# Substitutions in a minibinder against a bacterial PIN domain-containing protein

Target, a bacterial PIN domain-containing protein: MALQEEMTEKIFFDTSAIYTYINRKDPDHRRIKNIVAPFRGKFVITNYIFDEIITLVSARLGHETALYVGSILRNSPQIENIWVTQNDEAEAWKLFVERKDKEYSFTDCTSFVVMRRIGIKKSLALDGHFRQEGFEG

Starting minibinder: NLKKMKKKLKKLQKLLEDDDYELDKEEAVELVGIVKELKKNPGSKESQEVLAEAKNALLIAGPITVKVFLKIMQ

Structure prediction before any mutation:
Amino acid sequence: MALQEEMTEKIFFDTSAIYTYINRKDPDHRRIKNIVAPFRGKFVITNYIFDEIITLVSARLGHETALYVGSILRNSPQIENIWVTQNDEAEAWKLFVERKDKEYSFTDCTSFVVMRRIGIKKSLALDGHFRQEGFEG
Amino acid sequence: NLKKMKKKLKKLQKLLEDDDYELDKEEAVELVGIVKELKKNPGSKESQEVLAEAKNALLIAGPITVKVFLKIMQ
């Protein structure tokens, strides 16, 4: 009876989409907000995504906003925070080497490895890299 | 008093459907207050869901709410 509620949908939340959600002036903000607002599942991020988003928000929107965003993201009940392990990093490096013509960042490669490890197929991202690697979204 | 917080959060969420709307100071205090209260007593699955929605609303609430949050939660 409760199994359907326990099989919560998970979507990987890439840095680009988090930033677009936060930045109301972004031309894609409304599109991302319309996905986030009704979503009842879990957003998944990694410690690499967290580092990247806090660094970006600090650079673009200032230290106070970065502190605010970080405080909210660290303990949100809707955000599952996945640690990139040493093994994940090793696999991400192999992928980074293998995909030399895809222009993936190393963070992208860690995201792909984590998604495969935990079985997440869906992503929320603004660029085409996740689709190029065969993920949905 | 979860019902009261849910009703107030829905009202704030409706305001924030307008991308140009920024919560005023009273509205910001109210939103931050919901988050603060629910963090103290996470409680049921339902209160966890309200907390998640409130945090999503915080992320888009605007500069007044940033200042209120840092004053209250720090």

All structures here, and every gain, loss or lack of change in binding, came from computation and not from measurement.

## Binder helices 3 and 4

The first mutant, Leu59Ile, was predicted to bind much more weakly than the template (the best design so far, here the starting one). In binder helix 3, Leu59 had rested against the target's Tyr21, Val69 and Ile72, whereas the mutant could not be placed reliably. Isoleucine is just as nonpolar but branches nearer the backbone, which suggested that shape mattered here.

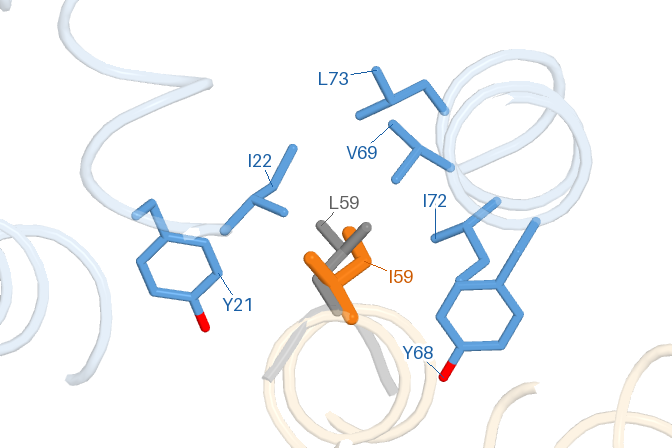
Leu59Ile laid onto the template's pose near target Tyr21, Val69 and Ile72, with the old side chain gray, the new one orange and target residues blue. Throughout, dashed lines are the polar contacts of just the one model drawn; the text follows the consensus of the predictions, so the two can differ.

Thr65Leu, in helix 4, was also predicted to weaken binding sharply. Threonine had only grazed target Tyr68, yet leucine left the complex uncertain. So faint a contact did not explain the loss, though a longer side chain may have lacked room.

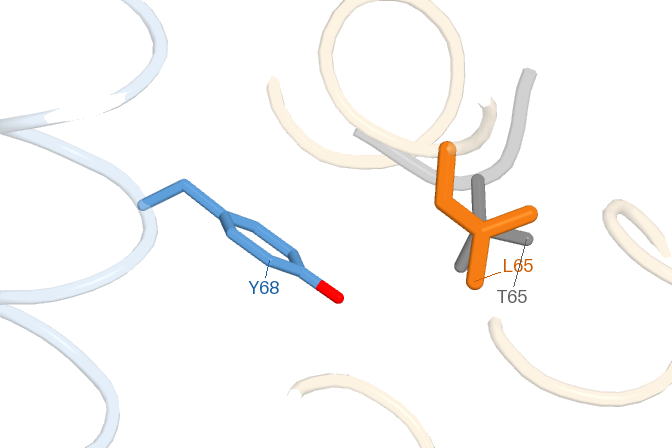
Thr65Leu beside target Tyr68.

With Leu58Ile, predicted binding again fell steeply. This helix 3 leucine had packed against target Ile72 and made a backbone hydrogen bond with target Tyr68. No dependable arrangement emerged for the mutant, perhaps because both contacts relied on leucine's particular fit.

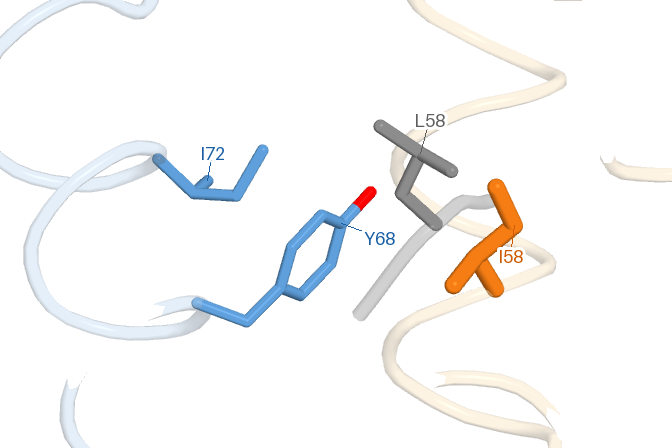
Leu58Ile with target Tyr68 and Ile72.

Ile60Val was predicted to weaken binding, though less severely. Ile60, also in helix 3, had lain against the ring of target Tyr21. Valine is one carbon shorter and may have covered the ring less well, but its position was too uncertain to tell.

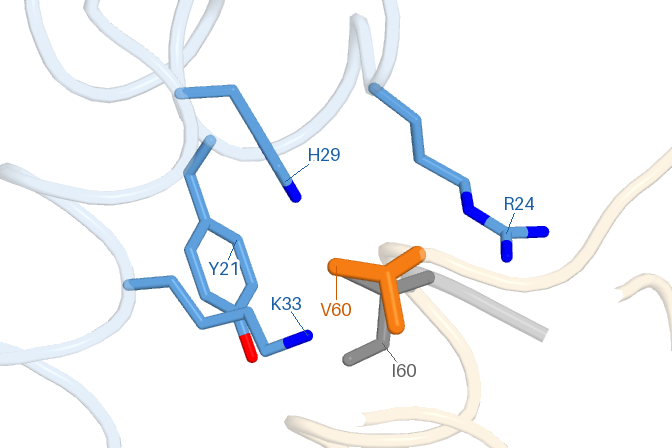
Ile60Val among target Tyr21, Arg24, His29 and Lys33.

## The loop after helix 1, and helix 3

Asp19Glu was predicted to weaken binding greatly. From a binder loop, Asp19 had formed salt bridges with the target's Arg30 and Lys33 and a backbone hydrogen bond with its Arg24. Glutamate kept the charge but gave no convincing complex, hinting that the extra methylene group was a poor fit.

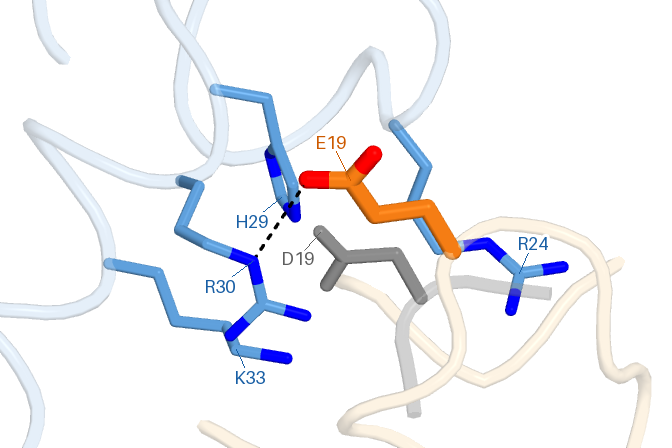
Asp19Glu near target Arg24, His29, Arg30 and Lys33.

A large predicted loss of binding followed Leu58Lys, and the mutant's placement was unclear. Lysine put a flexible, charged group where leucine had met target Ile72. Since neither isoleucine nor lysine had replaced it well, leucine's shape and nonpolar character both seemed to count.

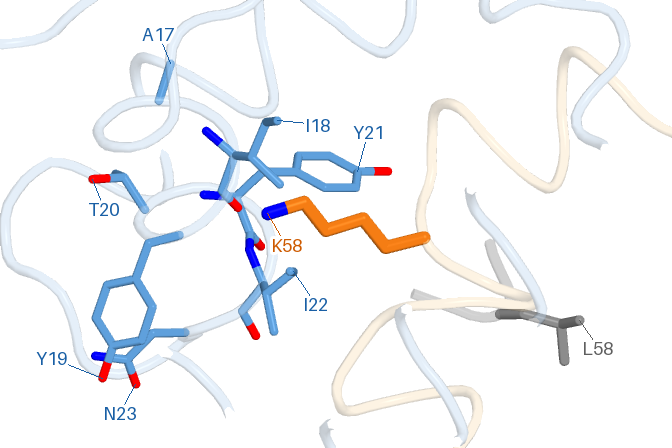
Leu58Lys laid onto the template's pose, with target residues Ala17 through Asn23 drawn.

Leu59Phe was predicted to bind far more weakly than the template. The aromatic replacement yielded no trustworthy model of the contacts with target Tyr21, Val69 and Ile72. Together with the isoleucine result, this implied a site that was selective even among hydrophobic side chains.

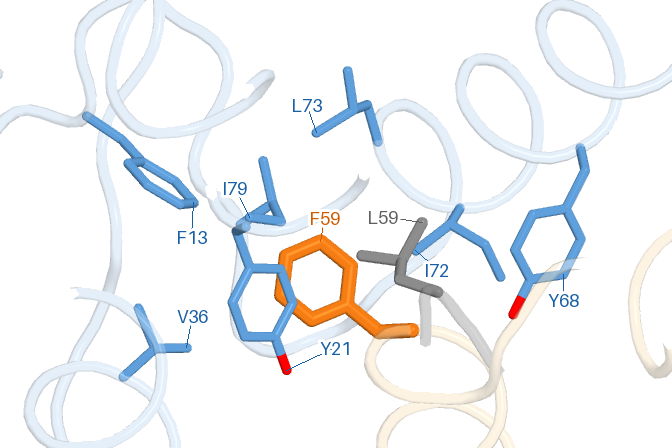
Leu59Phe with target residues including Tyr21, Val36, Tyr68 and Ile72.

Glu53Met was expected to weaken binding substantially. Glu53, in helix 3, had paired with target Arg40 in a salt bridge that neutral methionine cannot form. Losing that pair was a plausible cause, although the mutant complex remained ill-defined.

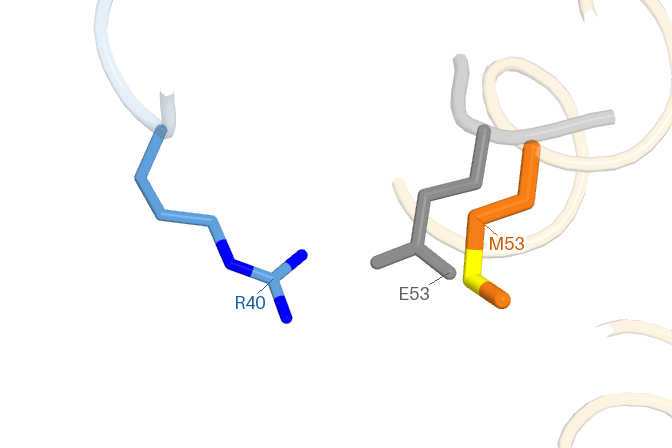
Glu53Met laid onto the template's pose beside target Arg40.

Asp19Gln was predicted to weaken binding, and it too gave no reliable complex. Glutamine lacks the charge that had engaged target Arg30 and Lys33, yet it fared less badly than glutamate, so charge alone could not explain the results. Both replacements are longer than aspartate, which pointed to length as a constraint.

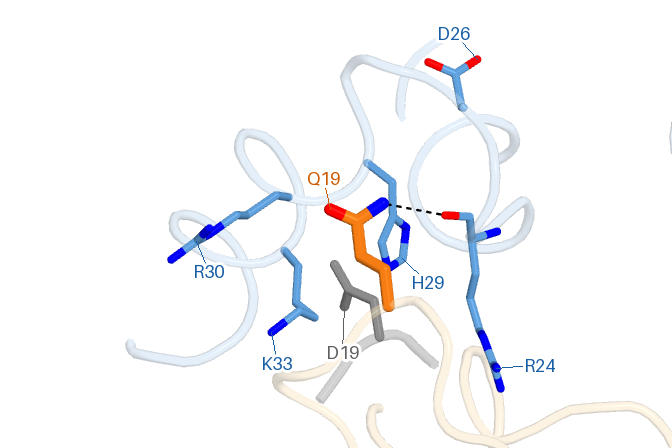
Asp19Gln among target Arg24, Asp26, His29, Arg30 and Lys33.

## Helix 4 and the binder's C-terminus

Phe69Tyr was predicted to strengthen binding greatly and became the template. The ring in helix 4 still lay against target Tyr68 and Ser71, and it now also hydrogen-bonded to Ser71. Elsewhere, binder Ile60 gained packing against target Arg24. The added hydroxyl probably helped by supplying a polar partner without sacrificing the ring's fit.

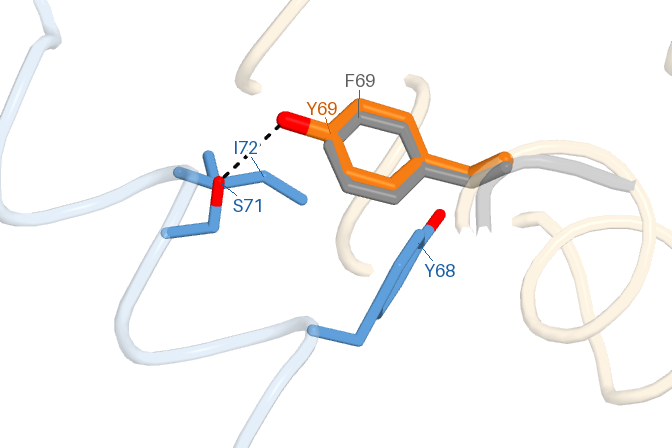
Phe69Tyr with target Tyr68, Ser71 and Ile72.

Gln74Phe was predicted to strengthen binding further, and it was carried forward alongside Tyr69. The terminal glutamine had made no lasting contact, whereas phenylalanine settled against target Leu67 and Ser71, apparently extending the buried surface. Binder Lys55 also gained a hydrogen bond to the backbone of target Ile72.

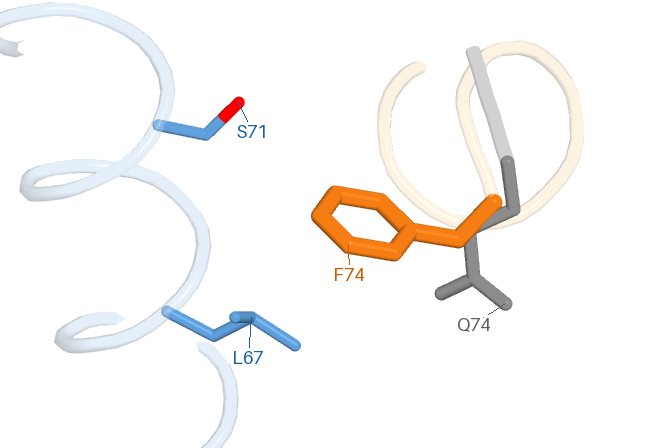
Gln74Phe beside target Leu67 and Ser71.

Phe74Trp was predicted to weaken binding, so phenylalanine stayed. Tryptophan lost the contact with target Leu67 and only brushed Ser71. Binder Leu70 also came away from target Leu67, and binder Tyr69 from target Ile72, which it had touched in the template. The double ring may have been too bulky for this end of the binder to lie close.

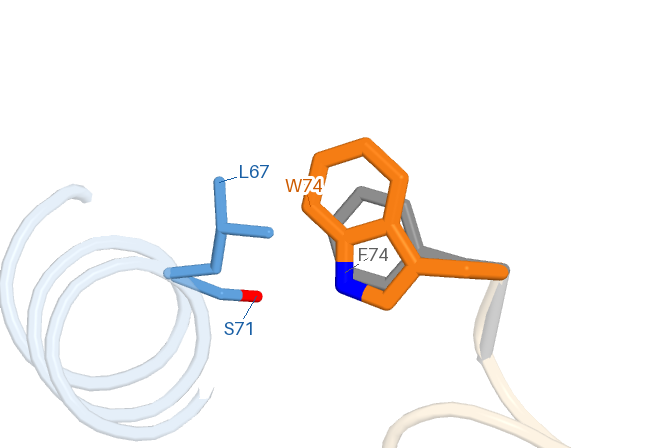
Phe74Trp beside target Leu67 and Ser71.

## Polar side chains around the interface

Glu22Val was predicted to weaken binding markedly. This loop glutamate had made only glancing contact with target Arg24, and the mutant could not be positioned with confidence. Valine may have removed a useful attraction to the arginine or altered the loop, but the contacts did not settle the matter.

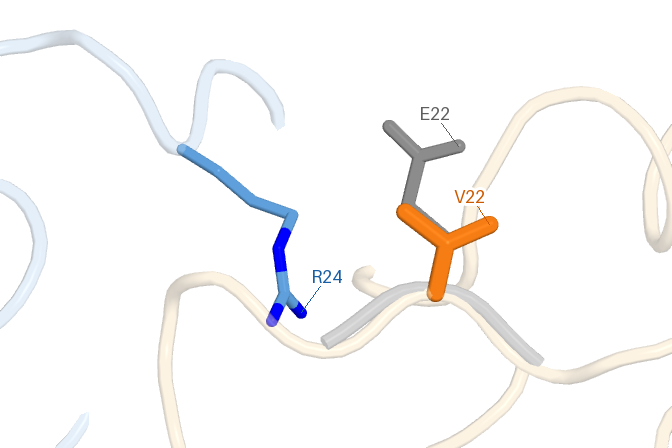
Glu22Val near target Arg24.

For Thr65Gln, the prediction was much weaker binding. Glutamine made no steady contact in place of threonine's light touch on target Tyr68. Binder Glu17 lost its backbone hydrogen bond with target Lys33, and binder Lys55 lost both its packing and its hydrogen bond with target Ile72. As leucine had also done badly, a longer side chain here, polar or not, seemed to disturb how the binder sat.

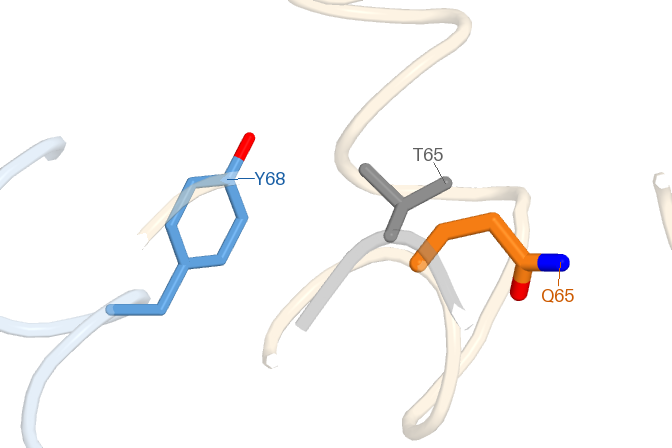
Thr65Gln beside target Tyr68.

Asn56Ser brought a large drop in predicted binding. From helix 3, Asn56 had made a backbone hydrogen bond with target Tyr21 and another hydrogen bond with target Gln78. Serine gave no well-defined complex, and it was possibly too short to link the two.

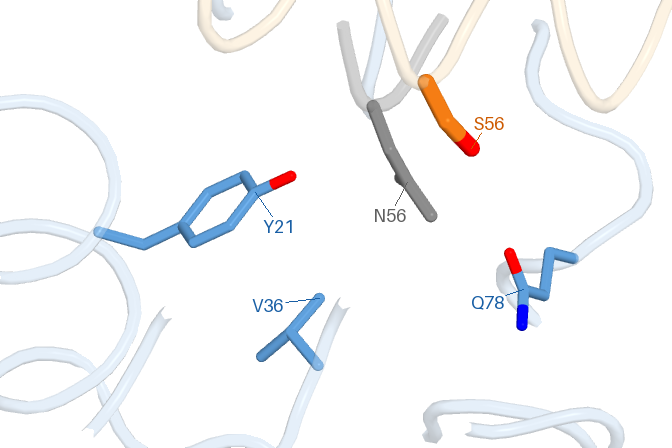
Asn56Ser with target Tyr21, Val36 and Gln78.

Lys55Tyr was predicted to strengthen binding greatly and became the template. Lysine, in helix 3, had hydrogen-bonded to the backbone of target Ile72 and Arg74 while touching Ile72 and Ser76. Tyrosine gave up those bonds but spread across Ile72, Asn75, Ser76 and Pro77, suggesting that a broad ring suited this surface better. Binder Glu22 also gained packing and a salt bridge with target Arg24, while binder Tyr69 lost touch with target Ile72.

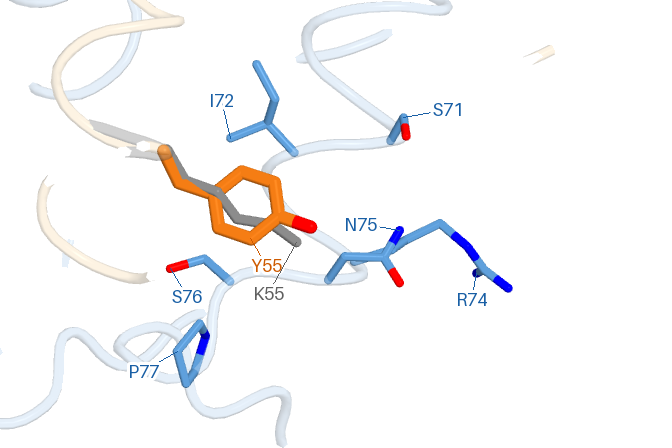
Lys55Tyr against target Ser71, Ile72, Arg74, Asn75, Ser76 and Pro77.

Glu17Asp left predicted binding essentially unchanged, and the template kept its glutamate. Both helix 1 residues made backbone hydrogen bonds with target Arg30 and Lys33, which may explain the tolerance. Aspartate added a salt bridge to Arg30, a reminder that an extra contact need not bring a gain.

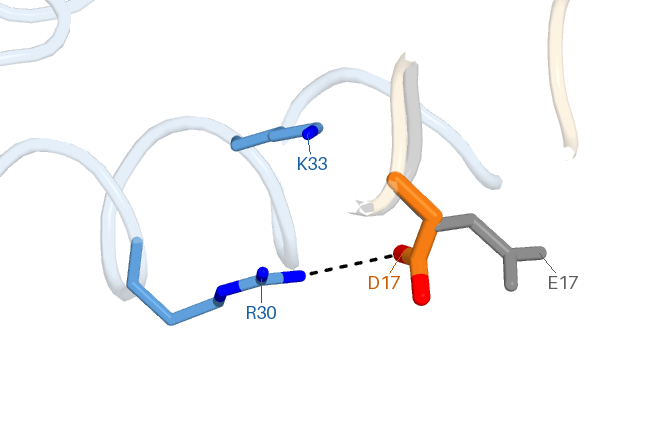
Glu17Asp with target Arg30 and Lys33.

## The whole interface

The best design combined Phe69Tyr, Gln74Phe and Lys55Tyr. It gave a confident model and was predicted to bind far more strongly than the starting design.

Final minibinder: NLKKMKKKLKKLQKLLEDDDYELDKEEAVELVGIVKELKKNPGSKESQEVLAEAYNALLIAGPITVKVYLKIMF

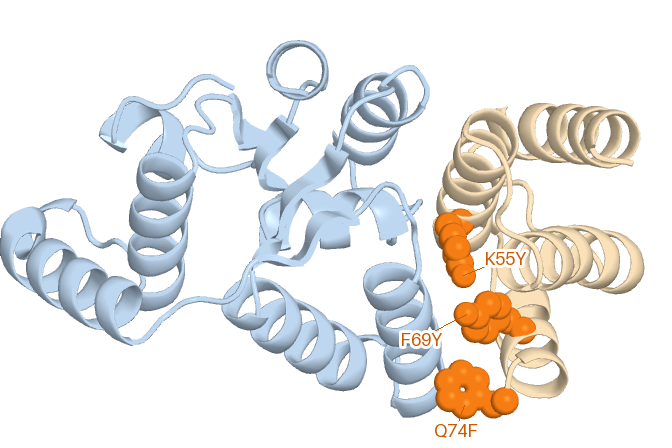
The final complex, with the target pale blue, the binder pale orange and the side chains that differ from the start as orange spheres.

The predictions favored a closely fitted nonpolar core, with binder Leu58, Leu59 and Ile60 covering the target's Tyr21, Val69 and Ile72. Around it they favored single aromatic rings: binder Tyr55 over the target's Ile72 and Asn75 to Pro77, binder Tyr69 on target Tyr68 with a hydrogen bond to Ser71, and binder Phe74 also against Ser71.

The target's positive residues were best met by acids: binder Asp19 for Arg30 and Lys33, Glu22 for Arg24, and Glu53 for Arg40. Binder Asn56 was favored as the link between target Tyr21 and Gln78, while binder position 17 accepted either acid.

On the binder, the predictions argued against reshaping or charging the core, lengthening residues 19 or 65, shortening Asn56, making Glu22 or Glu53 nonpolar, and enlarging Phe74 to tryptophan.